# A Minibinder at the Methionine Patch of a Thioredoxin

A methionine lay at the centre of the site, just beyond the active-site cysteines of a thioredoxin from Weeksellaceae. Proline, valine and phenylalanine extended the nonpolar surface around it, and a lysine and several acidic residues lined the edge.

Target sequence: MDLLEKIQSDKFYLIDFYAAWCAPCKMQVEILDDLQTKLPNHVEIIKIDVDLDKLNTIQFDAMYQVQGVPTLMLFHQGKLLWKHYGVKFGDDLLTIINQHVNN

Starting binder, 85 residues: GKYPPRPSPELSIEDLKEDPDFPEWLKEYIQERIRSKKTKLGKDELRIFKRILARLERNEGSPDMKPYKEVVKELRKVIEESEAQ

Backbone model:
Amino acid sequence: MDLLEKIQSDKFYLIDFYAAWCAPCKMQVEILDDLQTKLPNHVEIIKIDVDLDKLNTIQFDAMYQVQGVPTLMLFHQGKLLWKHYGVKFGDDLLTIINQHVNN
Amino acid sequence: GKYPPRPSPELSIEDLKEDPDFPEWLKEYIQERIRSKKTKLGKDELRIFKRILARLERNEGSPDMKPYKEVVKELRKVIEESEAQ
């Protein structure tokens, strides 16, 4: 998947950069699975394994600084709206997403 | 279905044993919550941390769980304080 091309659309993309060896990343994936059921259809979650998808990871690290795992990035129309290195729990994350989607 | 997708996203006891950095990550996270005075845990946060606590307590005697000994006490306290609110 060409992630840089995908994020250019009118949808909002919440991207989770993770690694299989990372325990906090597994917490984040569980949070995102739960959150997905609460998000509108124009918000899409994308999960990127930094060890398996090296091309997208290198590209996004160069452009936006992935910083480590887990890292979350919110995009709309190719623009980085919000970035967070570390775990972000669902109530806070839903609030952040809704603020950007509604503005 | 014929090839149902899964893995389970839940942290396992093996994940807790195999990630040597997670005890310190968890300790620092709890301390930052206390420092920032955000002591009410969110619903998913509380659910996940209660599961982690239960797994740690059930395996407390294991040598592999020694790195969690101090953080278990802090985690239990934060969960109890959050539920009392």
């Amino acid at each position: 998947m060409d992630l840089l091309e995908k994020i250019q659309s009118d949808k909002f993309y919440l991207i989770d950069f993770y690694a299989a060896w990372c325990a906090p990343c597994k917490m984040q994936v569980e949070i995102l699975d739960d959150l997905q059921t609460k998000l509108p259809n124009h918000v899409e979650i994308i999960k990127i394994d930094v060890d398996l998808d090296k091309l997208n990871t290198i590209q996004f690290d160069a452009m936006y600084q992935v910083q480590g795992v887990p890292t979350l990035m919110l995009f709309h129309q190719g623009k980085l709206l919000w970035k967070h290195y570390g775990v972000k729990f669902g109530d806070d994350l839903l609030t952040i997403i809704n603020q950007h989607v509604n503005n | 279905g014929k090839y149902p997708p899964r893995p389970s996203p839940e942290l396992s006891i093996e994940d807790l044993k195999e990630d040597p950095d997670f005890p310190e990550w968890l300790k620092e996270y709890i301390q930052e919550r206390i420092r920032s005075k955000k002591t009410k845990l969110g619903k998913d946060e509380l659910r996940i941390f209660k599961r982690i606590l239960a797994r740690l307590e059930r395996n407390e005697g294991s040598p592999d769980m020694k790195p969690y000994k101090e953080v278990v006490k802090e985690l239990r306290k934060v969960i109890e304080e959050s539920e009392a609110q």

All structures here were predicted by computer, and all outcomes were calculated from their interfaces rather than measured. Every substitution was made in the binder.

## Round 1: Pro9 to Asn, Trp25 to Met, Ile52 to Tyr

Pro9 lay against the target's Glu30, Trp25 covered its Pro24, Met27 and Val87, and Ile52 grazed its Met27. The variant underperformed the starting design by a wide margin in silico, and no reliable complex emerged. Trading a broad ring for a flexible chain at position 25 may have loosened the nonpolar contact, although the other substitutions could also have been responsible.

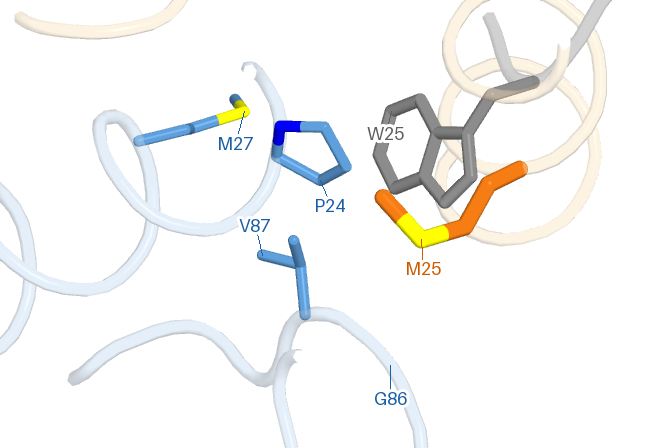
Trp25 to Met near the target's Pro24, Met27 and Val87, with the old side chain gray, the new one orange and target residues blue. Dashes in these pictures mark polar contacts in a single prediction; the text goes by what most predictions agree on, which may be fewer bonds.

## Round 2: Glu45 to Phe, Ile48 to Gln, Arg51 to Lys

In helix 3, Glu45 touched the target's Phe89, Ile48 nestled against its Met27, Glu30 and Ile31, and Arg51 formed a salt bridge with that glutamate. In silico, the starting design far outperformed this variant, whose placement was uncertain. A polar amide probably suited the largely greasy surroundings of position 48 poorly.

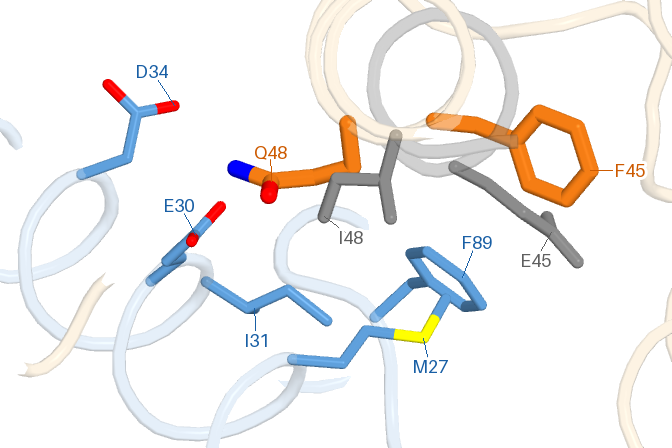
Ile48 to Gln and Glu45 to Phe, with the target's Met27, Glu30, Ile31 and Phe89.

## Round 3: Asp15 to Ser, Trp25 to Glu, Tyr29 to Met

Asp15 paired with the target's Lys26, while Trp25 and Tyr29, in helix 2, met the nonpolar surface running from its Pro24 to its Phe89. The combination underperformed badly in silico and could not be positioned with confidence. It removed a charge partner and introduced a carboxylate where a hydrophobic ring had been, both plausible costs.

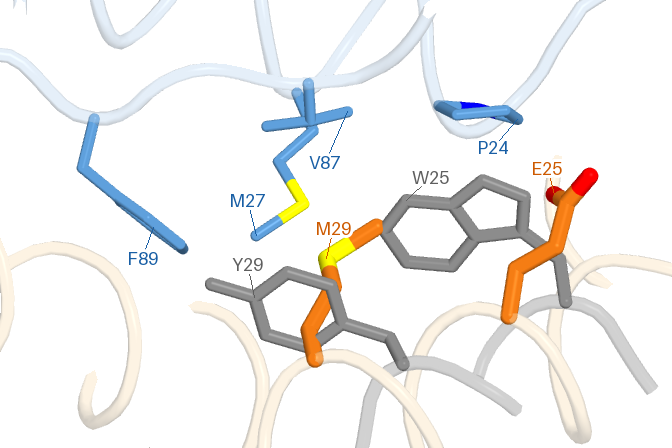
Trp25 to Glu and Tyr29 to Met beside the target's Pro24, Met27, Val87 and Phe89.

## Round 4: Glu10 to Tyr, Phe22 to Ile, Ile48 to Leu

Glu10 sat near the like charge of the target's Glu30. Phe22 covered the target's Ala23, Pro24 and Met27, and Ile48 met that methionine from helix 3. This variant fell far short of the start in silico, with no dependable binding geometry. Positions 22 and 48 stayed hydrophobic, so shape may have mattered at one or both.

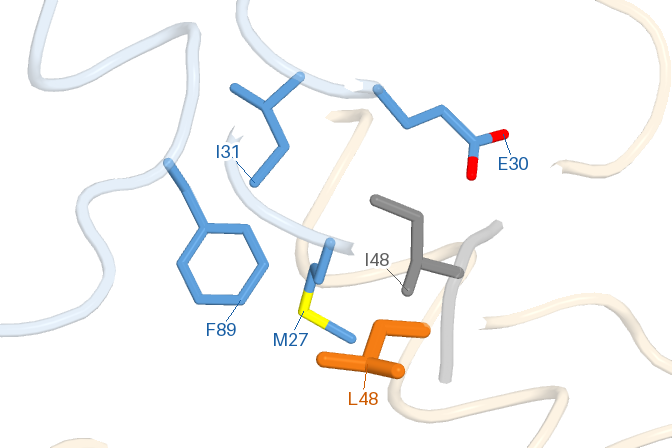
Ile48 to Leu among the target's Met27, Glu30, Ile31 and Phe89.

## Round 5: Glu10 to Tyr, Trp25 to Phe, Arg58 to Glu

The acid beside the target's Glu30 again became tyrosine, the indole over its Pro24, Met27 and Val87 shrank to a phenyl ring, and Arg58, which had no lasting contact, reversed charge. The variant outperformed the start in silico and became the best design so far.

Tyr10 lay along the target's Val29, Glu30 and Asp33, hydrogen-bonding to the aspartate. Phe25 kept the tryptophan's partners, Glu58 stayed off the interface, and Ile52 settled against the target's Met27. Exchanging repulsion for packing and a hydrogen bond was a likely benefit, though it was not isolated. Tyr10 alone was evidently not enough to explain the setback in round 4.

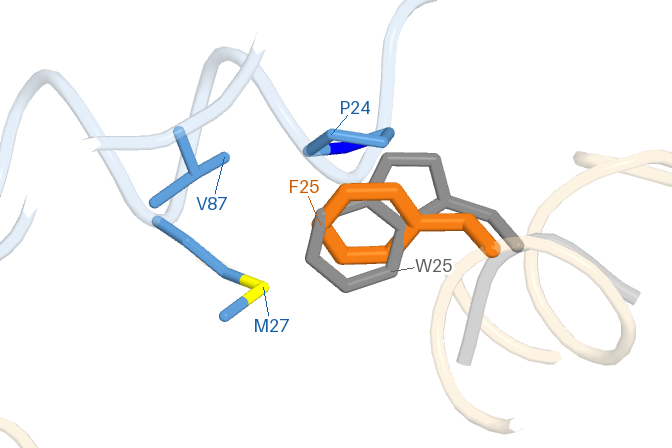
Trp25 to Phe against the target's Pro24, Met27 and Val87.

## Round 6: Pro9 to Leu, Ile48 to Met, Arg51 to Glu

Pro9 now only brushed the target's Lys26 and Val29, while Ile48 and Arg51 both met its Glu30. The changes brought severe underperformance in silico against the best design so far, and the docking was unresolved. Glu51 would have turned a salt bridge into repulsion, and Met48 may have fitted less snugly than a branched side chain.

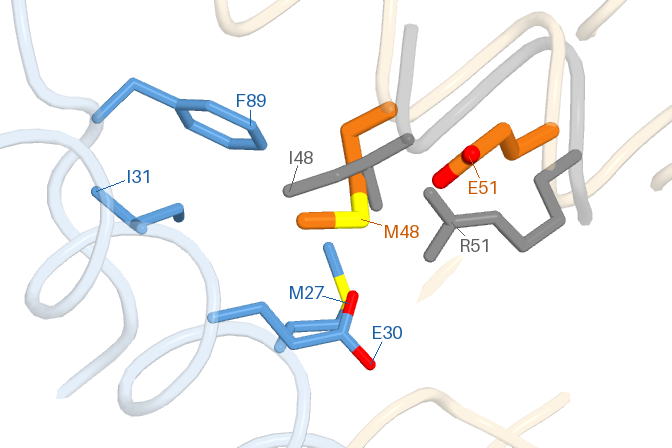
Ile48 to Met and Arg51 to Glu near the target's Met27, Glu30, Ile31 and Phe89.

## Round 7: Pro9 to Tyr, Asp15 to Tyr

Tyrosines replaced the lightly touching loop proline and the helix 1 aspartate paired with the target's Lys26. The pair greatly underperformed in silico, yielding no trustworthy complex. Likely costs were the lost salt bridge and a loop no longer stiffened by proline.

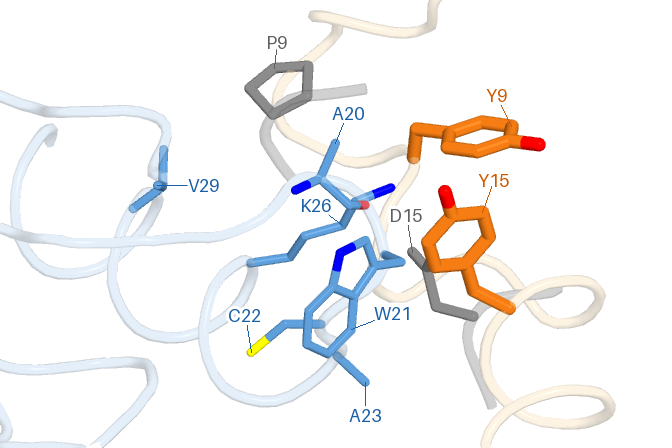
Asp15 to Tyr and Pro9 to Tyr, laid onto the earlier design's pose near the target's Ala23, Lys26 and Val29.

## Round 8: Asp44 to Glu, Glu45 to Phe

Both original residues touched the target's Phe89, and Asp44 also hydrogen-bonded to the backbone of its Gly90. The best design so far outperformed this variant by a long way in silico. No convincing arrangement was found; an extra methylene may have misplaced the hydrogen bond, or the new ring may have crowded the target's phenylalanine.

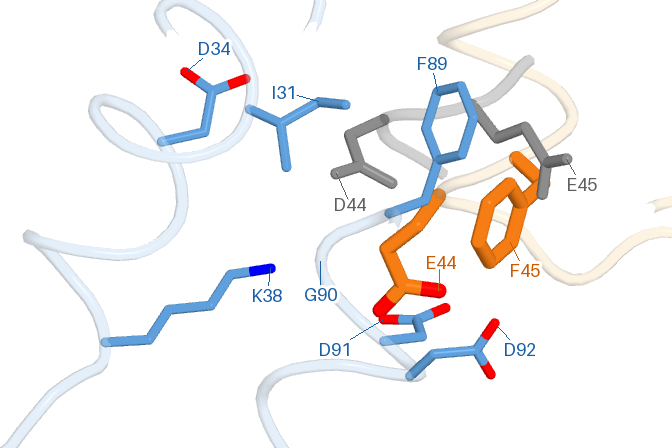
Asp44 to Glu and Glu45 to Phe, overlaid on the earlier pose beside the target's Phe89, Gly90 and Asp91.

## Round 9: Leu11 to Met, Glu45 to Lys, Arg47 to Gln

Leu11 rested against the target's Ala23 and Lys26, Glu45 flanked its Phe89, and Arg47 bridged to its Glu30 and Asp34. Heavy underperformance followed in silico, with the binder's position left in doubt. Neutral glutamine could not reproduce the arginine's ionic pairing, one possible cause among the three changes.

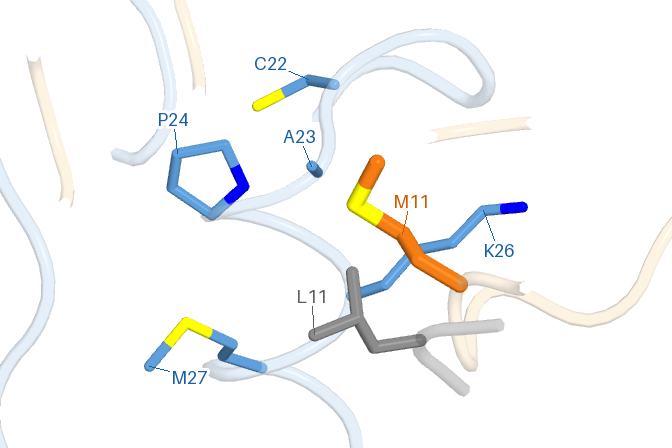
Leu11 to Met, placed on the earlier pose near the target's Ala23, Lys26 and Met27.

## Round 10: Pro5 to Ala, Phe22 to Val, Ile48 to Arg

Pro5 had no persistent partner, whereas Phe22 and Ile48 both pressed against the target's Met27. The variant underperformed sharply in silico and lacked a credible binding mode. Valine probably covered too little surface, and arginine would have brought charge into a mostly nonpolar contact.

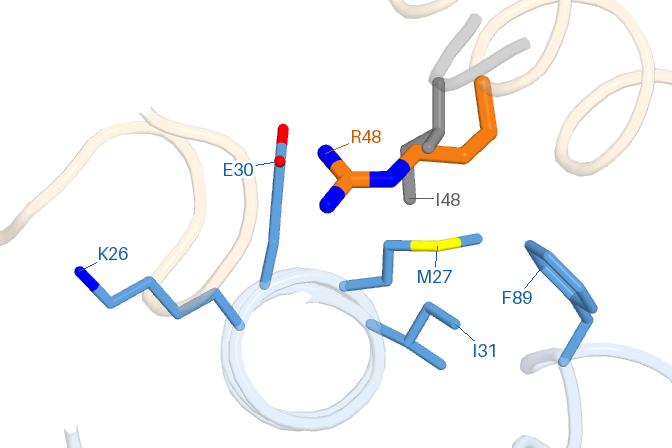
Ile48 to Arg, superimposed on the earlier pose with the target's Met27, Glu30 and Ile31.

## Round 11: Ile48 to Val, Phe49 to Val

These helix 3 neighbours together spanned the target's Met27, Glu30, Ile31 and Phe89. With both shortened, the binder performed far below the best design so far in silico. Its orientation was unsettled, perhaps because the valines left empty space in the hydrophobic centre.

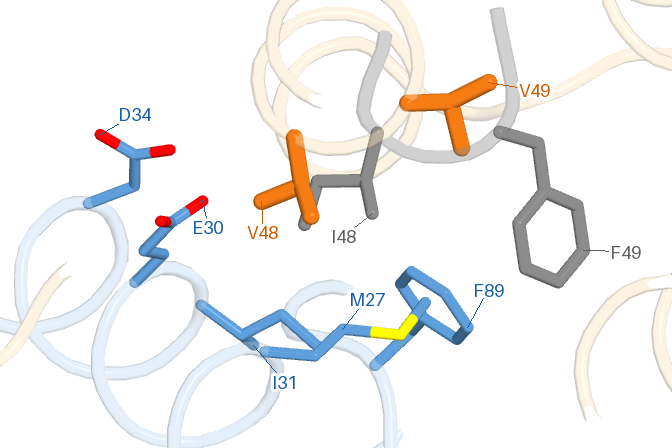
Ile48 to Val and Phe49 to Val facing the target's Met27, Ile31 and Phe89.

## Round 12: Phe22 to Gln, Glu45 to Ala

Phe22 had covered the target's Ala23, Pro24 and Met27, and Glu45 had leaned against its Phe89. Their replacement produced marked underperformance in silico and no secure placement. A polar amide and a methyl group presumably offered too little packing surface.

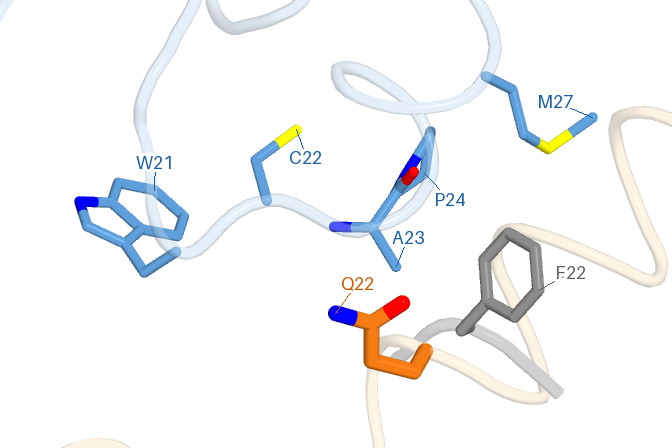
Phe22 to Gln, set on the earlier pose beside the target's Ala23, Pro24 and Met27.

## Round 13: Pro9 to Asp, Glu45 to Val, Arg51 to Tyr

Pro9 skimmed the edge of the site, Glu45 met the target's Phe89, and Arg51 paired with its Glu30. In silico the variant underperformed by a large margin, and the modelled complex was unreliable. Losing a positive charge while adding a negative one may have been costly beside this acidic stretch.

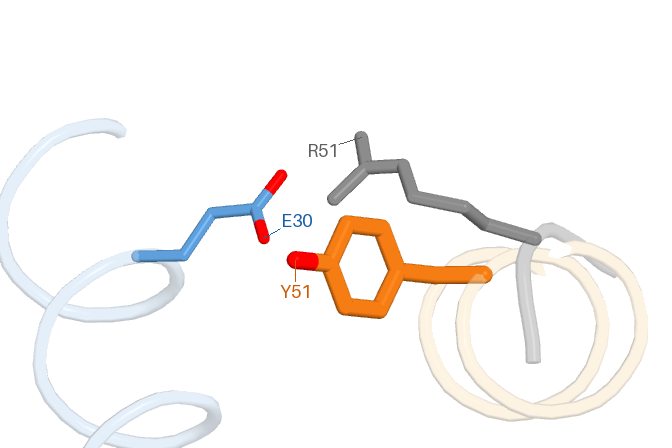
Arg51 to Tyr, laid onto the earlier pose opposite the target's Glu30.

## Round 14: Arg6 to Ser, Ser62 to Asp

Both positions lay in loops, Arg6 in glancing contact with the target's Ala20 and Lys26, and Ser62 without a regular partner. The variant outperformed the round 5 design in silico and replaced it. Ser6 only brushed the lysine, and Asp62 gained no contact. Removing a positive charge near that lysine may have helped, but the contacts offered little explanation.

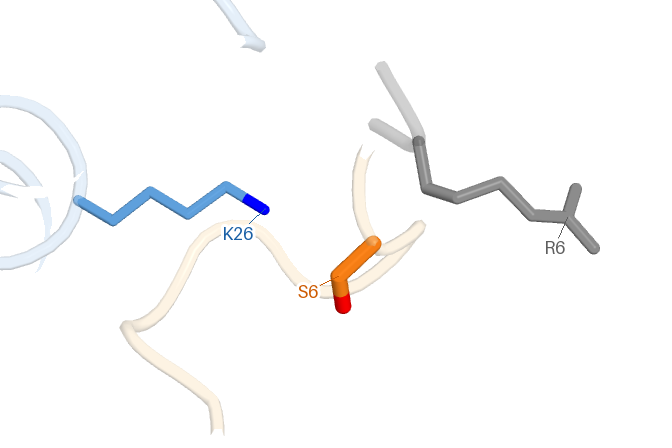
Arg6 to Ser near the target's Lys26.

## Round 15: Ser12 to Gly, Leu16 to Ile, Lys27 to Arg

None of these binder residues, located in a loop, helix 1 and helix 2 respectively, consistently touched the target. Their replacements outperformed the best design so far in silico and were carried forward. They too stayed off the interface, so contacts did not explain the gain.

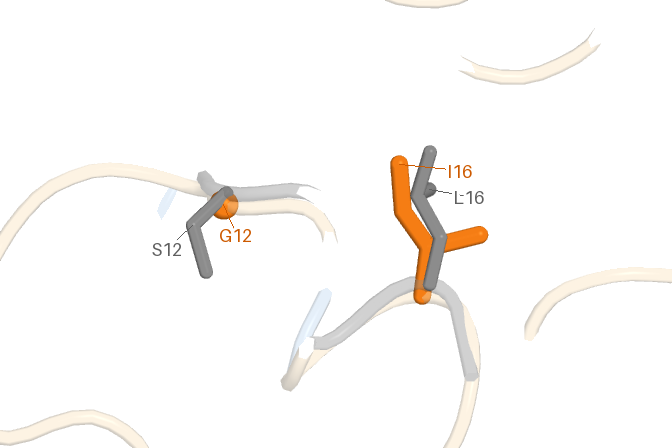
Ser12 to Gly and Leu16 to Ile, with no target residue close enough to be drawn.

## Round 16: Ser8 to Asp, Tyr29 to Trp, Glu45 to His

Ser8 made a backbone hydrogen bond with the target's Lys26, while Tyr29 and Glu45 bordered its Phe89. The round 15 design outperformed this variant by a wide margin in silico. All three replacements preserved those contacts, but the binder's Asp44 now lay near the target's Asp34. That repulsion, perhaps arising as bulkier rings shifted the fit, may have contributed.

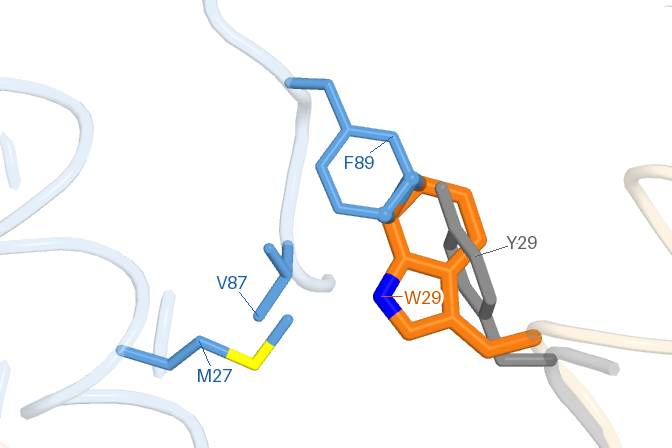
Tyr29 to Trp beside the target's Met27, Val87 and Phe89.

## Round 17: Tyr29 to Leu, Lys37 to Gly, Met65 to Leu

Tyr29 touched the target's Phe89; Lys37, in a loop, and Met65, in helix 4, had no stable contacts. In silico this combination outperformed the best design so far and was kept. Leu29 still met the phenylalanine, the other two remained uninvolved, and Phe25 lost contact with the target's Met27. A compact, branched side chain may have suited position 29, although its contribution was not separated.

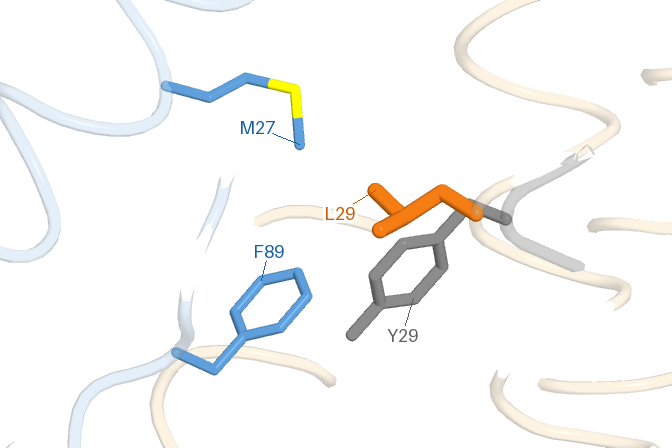
Tyr29 to Leu with the target's Met27 and Phe89.

## The resulting design

The round 17 design was the best overall. It combined the substitutions of rounds 5, 14, 15 and 17, far outperformed the start in silico, and had a confidently predicted interface.

Final binder: GKYPPSPSPYLGIEDIKEDPDFPEFLRELIQERIRSGKTKLGKDELRIFKRILARLEENEGDPDLKPYKEVVKELRKVIEESEAQ

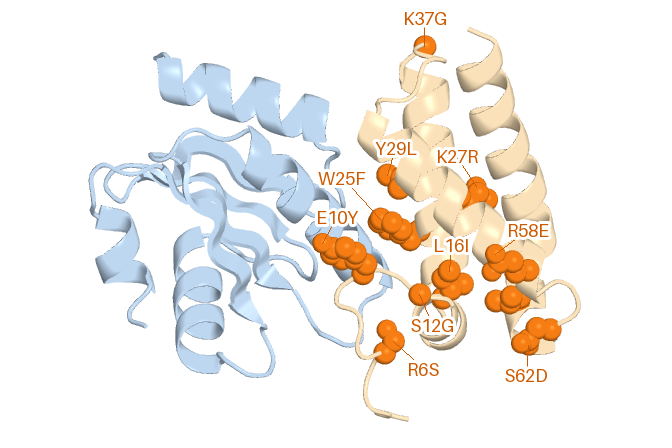
The final complex, with the target pale blue, the binder pale orange and side chains that differ from the start as orange spheres.

## What the target wanted

The predictions favored a closely fitted hydrophobic centre. The binder's Phe22, Ile48 and Ile52 surrounded the target's Met27, Phe25 covered its Pro24 and Val87, and Leu29 and Phe49 met its Phe89. Positions 22 and 25 appeared to need aromatic rings, and position 48 isoleucine specifically.

At the rim, the predictions favored complementary polar groups: Asp15 for the target's Lys26, Arg47 and Arg51 for its Glu30, Tyr10 for its Asp33, and Asp44 for its Gly90 backbone. The binder's Ser6, Ser8 and Asp19 added hydrogen bonds involving backbone atoms around the target's Lys26 and Ala23.

They weighed against polar or undersized side chains in the centre, broken salt bridges, and acids facing the target's Glu30 or Asp34. Every variant replacing the binder's Pro9 or Glu45 also fared poorly. Since substitutions always came in groups, these preferences remained inferences about individual positions.